Nanobody mutations at the ORC2 interface

The target is origin of replication complex subunit 2 (ORC2) from Arabidopsis thaliana.

Target sequence: MEDIENIEEDEYGFSRNYFLAKELGGASKRSAHKLSDIHIVDEQELRETASTIEMKHSKEISELMSDYKTMYSKWVFELRCGFGLLMYGFGSKKALVEDFASASLTDYSVVVINGYLPSVNLKQVLLALAELLSELLKCKRKSSGSLSKGQETFPSRSMDDILSFLHGPQSGDKDCFICVVVHNIDGPALRDPESQQTLARLSSCSHIRLVASIDHVNAPLLWDKKMVHKQFNWLWHHVPTFAPYNVEGVFFPLVLAQGSTAQTAKTAAIVLQSLTPNGQNVFKILAEYQLSHPDEDGMPTDDLYSASRERFFVSSQVTLNSHLTEFKDHELVKTKRNSDGQECLNIPLTSDAIRQLLLDLNQ

Starting nanobody, numbered sequentially rather than by an antibody scheme: QVQLQESGGGLVQPGGSLRLSCAASGFTFSYYAMYWVRQAPEKGLEWVSIISTGGGTTYYADSVKGRFTVSRDNAKNTLYLQMNSLKPEDAAQYYCARGEPGFYILTKAPSYMDVRGQGTQVTVSS

Structure prediction before any mutation:
């Protein structure tokens, strides 16, 4: 029973290791950037970069996949405890999740949903799950001497009726569940609010466990607090694979570059709230500068360093560069050169969006 | 447009081996879980095996478990069934089938299978 420690270790492992490497790795900023050394600016650029990787690092990728295999027993334990597993990180996670299922979920029924497709018939998924649950309950019913047969699922029933059936029967065996693997729960087939509410309701069924992957940086915007904390109950696992998107990429070339302008301030606020207080304060300096200098192409990097150091938000250029790399990785900041050849930093938001973002951060 | 073409059947003695192939075209093979099914004379269609889209997960009917091995080569768009220790009750017309594109069930015979080919005959006699 180490779920809390495992959760803290996984989240601290990603965030803490990332930040510590950025703050402590002075002249070795490139080692702190290994997992994100690909500059992500648009869908086309990311797709081109992914295709050129070409298995050049097949030995390193094999070692990484072997390391993830040591985590499979922990992931099974987390599923048995009632958590959903959410896999994120650069590269296709499809092979990793399938290997996990084939190696560790052999005793469970497994349904795989391909969220990267343009559409998925969720009603058919629910019908299949109802059939699997009915079979599971038939075994328990024979053992316990069932009183009446449960409601059979029928093609003419509504999705609400099928979900109600899935919620209704319970076994006393909490290790008795059906695992639902969702490749790209943030994908085009599933991105709409109705699909997400259906998946959240499915996740809250006592005999259902979800394992899902995401590729959109904006994926958390799909869920409100109730969905996350009471229904999905996600444990977040950072599992960069660097694998090409050979299958997913055919249907939507790049999920990481699809943010809309209507989402930019809200997305930015979420990302910023996950950063350290010093990182947030560095960003505020840039934001306030940009609001007060609307005629400029951004803030010179040297000026941001001086202002940040004066306020004790950074101790060195390396620390600042660590924060800037994180901002660029999340598309919070862009660079360009001004007329003097100096590197300048710019927040690609309207002044009104920046003002709203600053209000949100000051709360 | 979707085509599945089975081959590799034939006459074999009990205890012998055969390897069936299924060539796929007209669709992106690697996106689909694939199945082997068979039909004996005067019997209905019987599910034999499933293989996941990447080939990492396989399941078999109890009647063939331990004797048959399903595999796939996504680069060649080909599905295989290695059949060892063949018995007279294995004699049947064998077909490959394509699963549902949007989702599939890894651990159980599916409610949906897309059988398109002519099949290949396996005969077991002494």
């Amino acid at each position: 029973m180490e779920d809390i420690e495992n959760i803290e270790e996984d989240e601290y492992g990603f965030s803490r290791n990332y930040f510590l490497a950025k703050e402590l790795g002075g002249a070795s900023k490139r080692s702190a950037h290994k997992l994100s050394d690909i500059h992500i600016v648009d869908e086309q650029e990311l797709r081109e970069t992914a295709s050129t990787i070409e298995m050049k690092h097949s030995k390193e990728i094999s070692e990484l996949m072997s390391d993830y295999k040591t985590m499979y027993s922990k992931w099974v334990f987390e599923l048995r405890c009632g958590f959903g597993l959410l896999m994120y990180g650069f590269g296709s996670k499809k092979a990793l999740v399938e290997d996990f299922a084939s190696a560790s979920l052999t005793d469970y029924s497994v349904v795989v949903i391909n969220g990267y497709l343009p559409s998925v018939n969720l009603k058919q998924v629910l019908l299949a799950l109802a059939e699997l649950l009915s079979e599971l309950l038939k075994c328990k019913r024979k053992s316990s001497g069932s009183l009446s047969k449960g409601q059979e699922t029928f093609p003419s029933r509504s999705m609400d009726d099928i979900l109600s059936f899935l919620h209704g029967p319970q076994s006393g065996d909490k290790d008795c569940f059906i695992c639902v693997v969702v490749h790209n729960i943030d994908g085009p087939a599933l991105r709409d609010p109705e699909s997400q509410q259906t998946l959240a309701r499915l996740s809250s069924c006592s005999h259902i466990r979800l394992v899902a992957s995401i590729d959109h940086v904006n994926a958390p915007l799909l869920w409100d607090k109730k969905m996350v904390h009471k229904q999905f109950n996600w444990l977040w696992h950072h599992v960069p694979t660097f694998a090409p998107y050979n299958v997913e990429g055919v249907f939507f070339p790049l999920v990481l570059a699809q943010g809309s302008t209507a989402q930019t301030a809200k997305t930015a606020a979420i990302v910023l709230q996950s950063l350290t207080p010093n990182g947030q304060n560095v960003f505020k300096i840039l934001a306030e500068y940009q609001l007060s200098h609307p005629d400029e192409d951004g803030m010179p990097t040297d000026d941001l360093y001086s202002a940040s150091r004066e306020r004790f938000f950074v101790s060195s250029q390396v620390t600042l560069n660590s924060h800037l790399t994180e901002f660029k990785d999340h598309e919070l900041v862009k660079t360009k050169r001004n007329s003097d050849g100096q590197e300048c930093l710019n927040i690609p938001l309207t002044s009104d969006a920046i003002r709203q973002l600053l209000l949100d951060l000051n709360q | 447009q979707v085509q599945l073409q089975e081959s590799g059947g034939g006459l074999v003695q009990p205890g012998g081996s055969l390897r069936l192939s299924c060539a796929a075209s007209g669709f992106t093979f690697s996106y689909y879980a694939m199945y082997w099914v068979r039909q004996a004379p005067e019997k209905g269609l019987e599910w034999v095996s499933i293989i996941s889209t990447g080939g990492g997960t396989t399941y078999y009917a109890d009647s063939v478990k331990g004797r048959f091995t399903v595999s796939r080569d996504n680069a060649k768009n080909t599905l295989y069934l290695q059949m060892n220790s063949l018995k007279p009750e294995d004699a049947a017309q064998y077909y490959c089938a394509r699963g549902e594109p949007g989702f599939y069930i890894l651990t159980k015979a599916p409610s949906y299978m897309d059988v398109r080919g002519q099949g290949t005959q396996v005969t077991v006699s002494s």

All structures and mutation effects here come from computer predictions, not measurements.

Q: Would the I50→T + A61→K + Y112→W + M113→F variant be a stronger or a weaker candidate than the starting binder?

A: Stronger, by prediction, and it becomes the working design. In CDR3, the larger ring of W112 just grazes target Q124, where tyrosine has no lasting contact. Positions 50 (CDR2), 61 (framework) and 113 (CDR3) have no steady partner before or after, so contacts explain little of the gain.

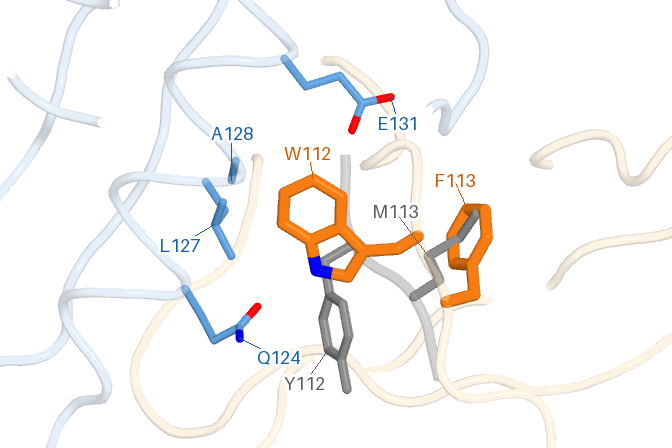
Y112→W + M113→F near target Q124, L127, A128 and E131, with the old binder overlaid on the new pose, old side chains gray, new ones orange and target residues blue. Dashes in these pictures mark polar contacts in a single prediction; the description keeps to bonds found in a majority of the models.

Q: Does L106→F + F113→M push affinity up or down?

A: Neither direction, the prediction suggests, so the working design stands. In CDR3, F106 keeps leucine's backbone hydrogen bond to target V110 and its packing against V110 and V112. The ring also reaches target A101 and S102, without evident benefit. Position 113 stays out of contact.

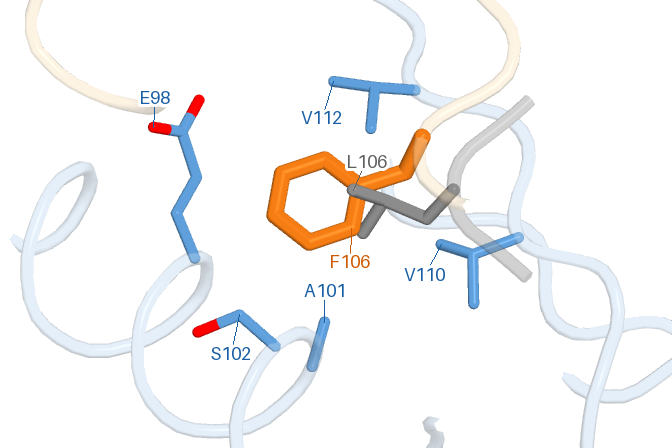
L106→F beside target A101, S102, V110 and V112.

Q: Would you expect Y31→F + G102→F + T107→W to help the binder engage ORC2?

A: No, it is predicted to hinder engagement and is dropped. Beforehand, Y31 in CDR1 rests against target L117 and F251, while G102 and T107 in CDR3 hydrogen-bond to the target backbone at N114 and V110, respectively. The variant cannot be placed reliably, so its contacts are unknown. Bulky rings may crowd the closely paired backbones.

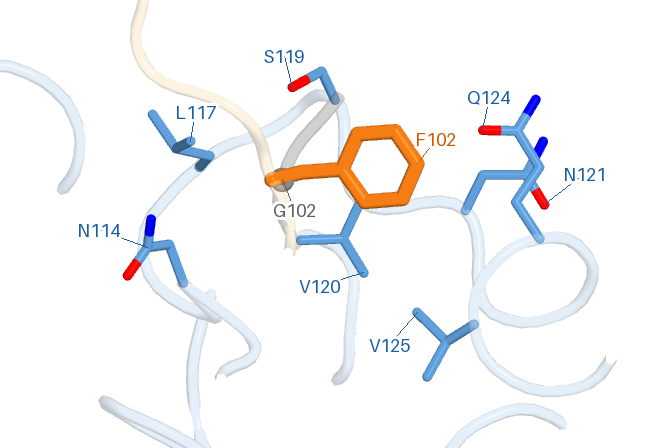
G102→F with target N114, L117, V120 and N121.

Q: In brief, what is the expected effect of S111→R + F113→M on binding?

A: Essentially none is expected, and the working design stays. In CDR3, S111 hydrogen-bonds to target E131. Arginine makes this a salt bridge and also lies against target L127 and A128, while position 113 remains uninvolved. The cost of immobilizing and desolvating a long charged side chain may offset these additions.

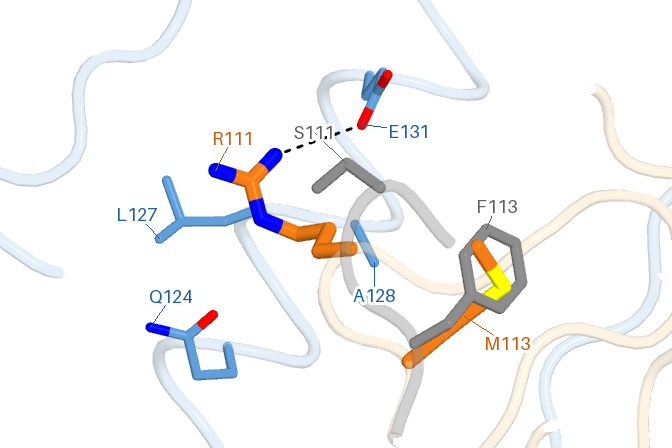
S111→R + F113→M near target L127, A128 and E131, with the old binder overlaid on the new pose.

Q: If the working design acquires Y31→L + T57→I + F113→M, which way would binding move?

A: Upward, as modelled, and this becomes the working design. L31 keeps tyrosine's contact with target F251 but gives up L117. In CDR2, T57 only brushes target E98 and S102, whereas I57 packs against E98. Position 113 still has no partner. The pose shifts, bringing binder Y59 against target T106 and binder I105 against target V111. Better nonpolar fit may be responsible, though no mutation can be credited alone.

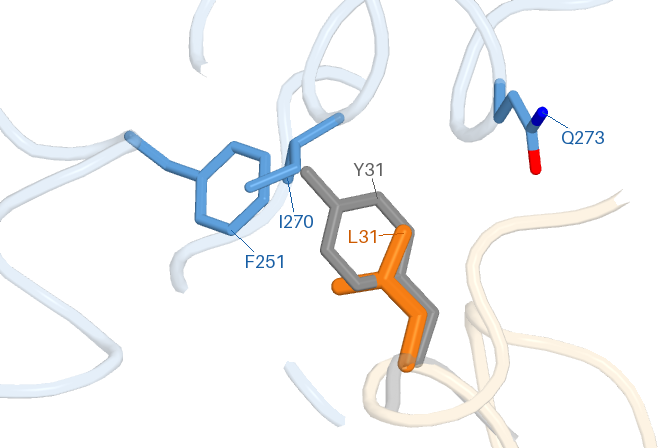
Y31→L near target F251, I270 and Q273, with the old binder overlaid on the new pose.

Q: Would I57→V + V115→Y make a stronger or a weaker candidate?

A: Neither; it is predicted to be about equivalent and is not kept. The smaller V57 retains isoleucine's contact with target E98 and adds S102, suggesting that either branched side chain fits. Position 115 in CDR3 makes no lasting contact as valine or tyrosine.

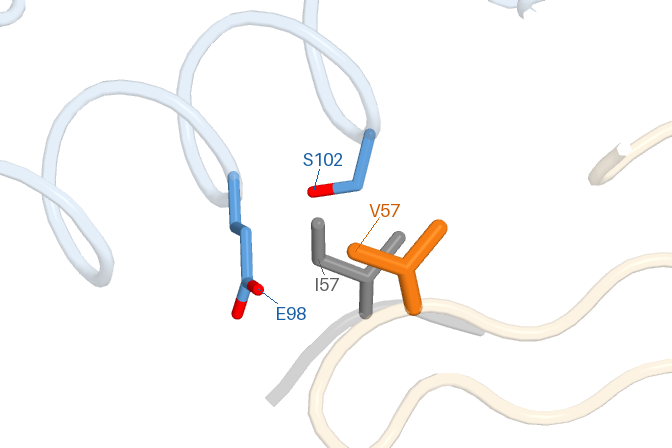
I57→V beside target E98 and S102.

Q: Does S30→D + I57→V raise or lower affinity?

A: Predicted affinity holds about level, so the working design is unchanged. In CDR1, S30 has no steady partner, while D30 forms a salt bridge with target K266. V57 again adds target S102 to its E98 contact. Charge pairs compete with water, which may explain why this one brings no apparent advantage.

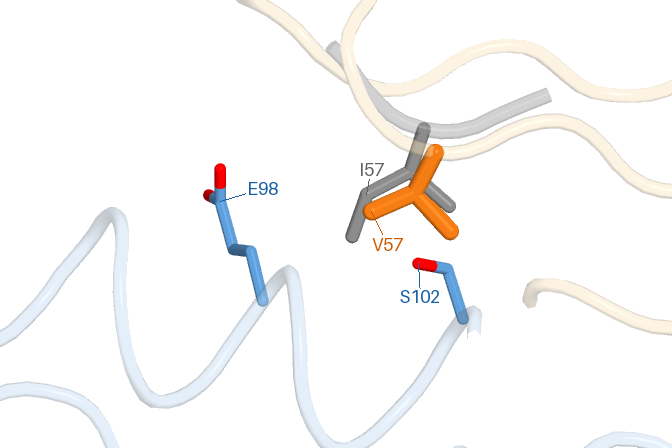
I57→V with target E98 and S102.

Q: Would you expect T28→I + I57→V + A109→K to help engagement?

A: No, predicted engagement is far worse, and the variant is dropped. In CDR1, position 28 loses a faint contact with target Q273. Position 57 stays against target E98, and position 109 in CDR3 has no partner either way. Elsewhere, binder Y104 gains a hydrogen bond to target E98, but binder Y59, I105 and K108 lose their packing against target T106, V111 and L132, respectively. Since V57 is tolerated in earlier variants, suspicion falls on I28 or K109, perhaps acting indirectly.

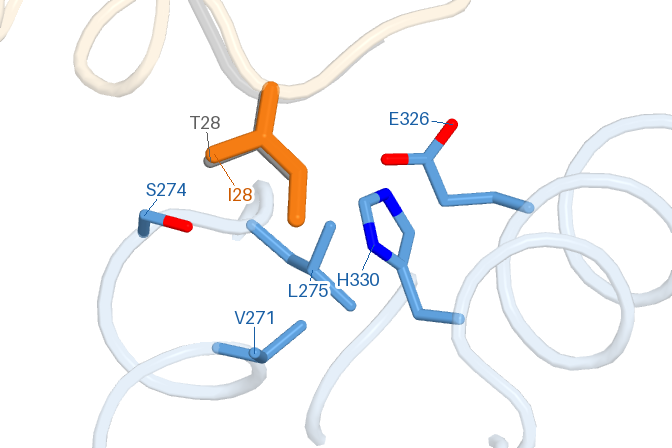
T28→I near target V271, S274 and L275, with the old binder overlaid on the new pose.

Q: Should I worry about what G54→S + I57→V does to binding?

A: No, binding is predicted to improve, and this becomes the working design. In CDR2, G54 has no steady contact, whereas S54 hydrogen-bonds to target E98. V57 adds target S102 to its packing against E98, and the pose shifts, parting binder Y59 from target T106. A hydroxyl suits a carboxylate, and earlier V57 variants bring no gain, so serine is the likelier contributor, although it is not tested alone.

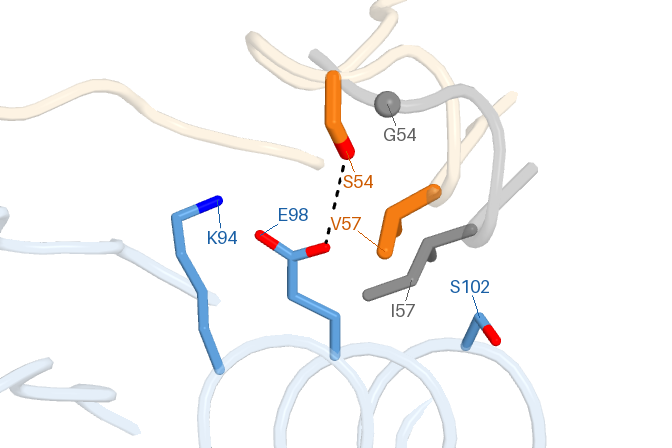
G54→S + I57→V beside target K94, E98 and S102.

Q: What is the expected effect of T28→R + S54→G?

A: It is expected to diminish binding and is set aside. R28 trades threonine's glancing contact with target Q273 for an equally light one with F251. G54 loses the hydrogen bond to target E98, and binder V57 leaves target S102. A new backbone hydrogen bond from binder S111 to target E131 apparently does not compensate.

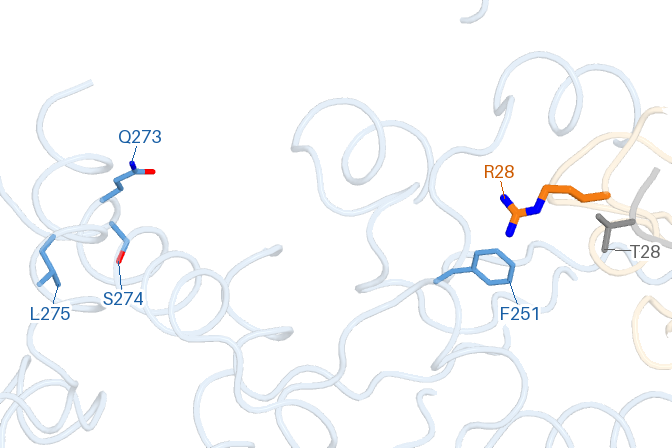
T28→R near target F251, Q273, S274 and L275.

Q: If the working design takes on S54→G + L106→M, which way would binding move?

A: Downward, by prediction, so neither mutation is kept. The bond from position 54 to target E98 disappears again. M106 preserves the backbone bond and packing with target V110 but exchanges V112 for A101. The pose shifts, and binder V57 and K108 lose their packing against target S102 and E135, respectively. Either mutation could be responsible.

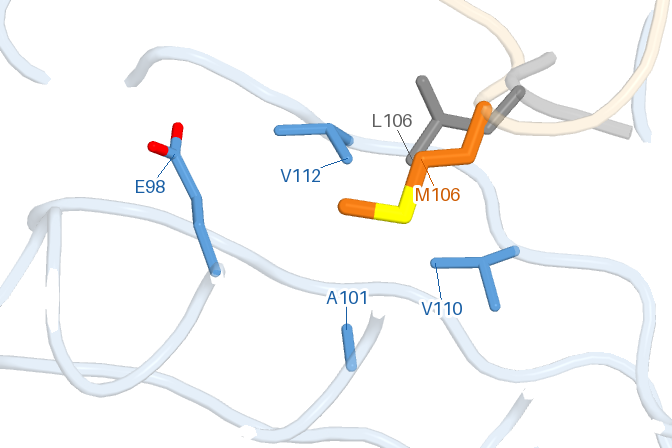
L106→M beside target A101, V110 and V112.

Q: Would L106→I alone give a stronger or a weaker candidate?

A: Weaker, as computed, so leucine stays. I106 keeps the same backbone bond to target V110 and packing against V110 and V112, yet the pose shifts. Binder I105 loses target V111 and A128, and binder V57 loses target S102. Meanwhile, binder Q1 reaches target V318 and S322, and binder G26 also bonds to S322. Branching next to the backbone may seat CDR3 less well along the target strand.

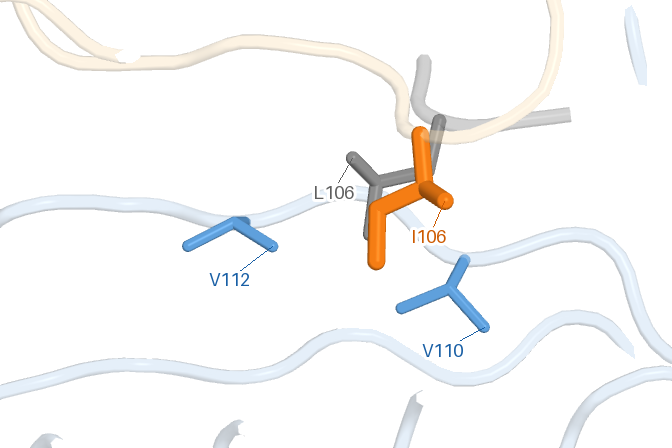
L106→I beside target V110 and V112.

Q: Does S54→G + V57→I + K108→R push affinity up or down?

A: Down, according to the prediction, and the working design stands. In CDR3, K108 lies against target L132 and E135 and forms a salt bridge with E135. Arginine keeps the L132 contact and bridges to both E131 and E135. I57 touches the same residues as valine, while G54 gives up the bond to target E98. That loss is a plausible cause, since every variant reverting S54 fares worse.

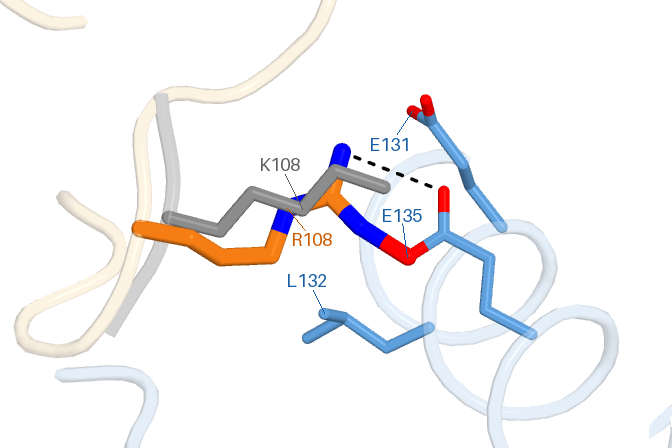
K108→R beside target E131, L132 and E135.

Q: Would you expect G102→S + I105→Y to help the binder engage ORC2?

A: No, modelled engagement worsens, and the variant is not kept. Both CDR3 positions retain their partners. S102 keeps the backbone bond to target N114 and adds packing against V120. Y105 still meets target V111, A128 and L132 and adds a hydrogen bond to the A128 backbone. Binder Q1 and V2 pick up target N362 and Q363, while binder K108 loses its packing against target E135. The contacts do not clearly explain the decline, though larger side chains may strain a close fit.

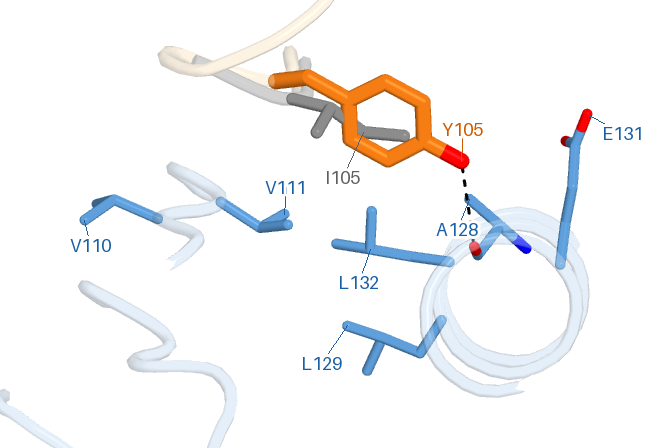
I105→Y among target V111, A128, L129 and L132.

The best design carries Y31→L + I50→T + G54→S + T57→V + A61→K + Y112→W. It is predicted to be a far better binder than the start, with moderate confidence in its modelled interface.

Final sequence: QVQLQESGGGLVQPGGSLRLSCAASGFTFSLYAMYWVRQAPEKGLEWVSTISTSGGVTYYKDSVKGRFTVSRDNAKNTLYLQMNSLKPEDAAQYYCARGEPGFYILTKAPSWMDVRGQGTQVTVSS

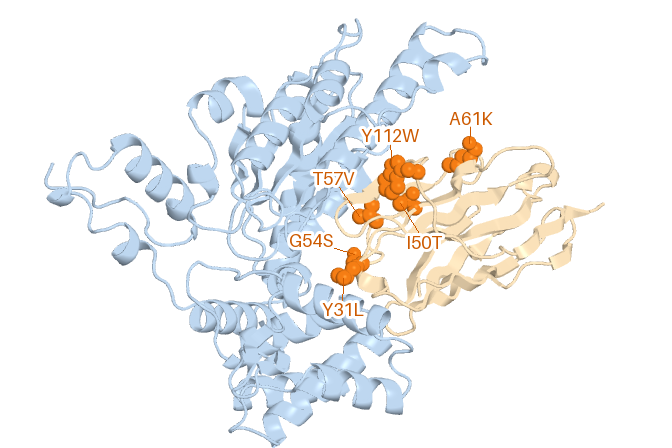
The final complex, with ORC2 pale blue, the binder pale orange and side chains that differ from the start as orange spheres.

The predictions favor a CDR3 that runs along the target strand, with binder G102, Y104 and L106 pairing backbone to backbone with target N114, V112 and V110. Hydrophobic side chains cover that strand and the neighboring helix: binder F103 meets target I113, Q124 and V125, and binder I105 meets target V111, A128 and L132. The helix's acidic E131 and E135 take a hydroxyl and a positive charge from binder S111 and K108.

Outside CDR3, the favored binder has serine at 54 to hydrogen-bond with target E98, a compact nonpolar residue at 57 against target E98 and S102, and leucine at 31 against target F251. The predictions argue against isoleucine at binder position 106. Less certainly, because these mutations come in combinations, they also disfavor removing S54, replacing T28, putting lysine at 109, or enlarging G102, I105 or T107. Variants that add salt bridges bring no predicted gain, so preserving the fit along the strand appears to matter more.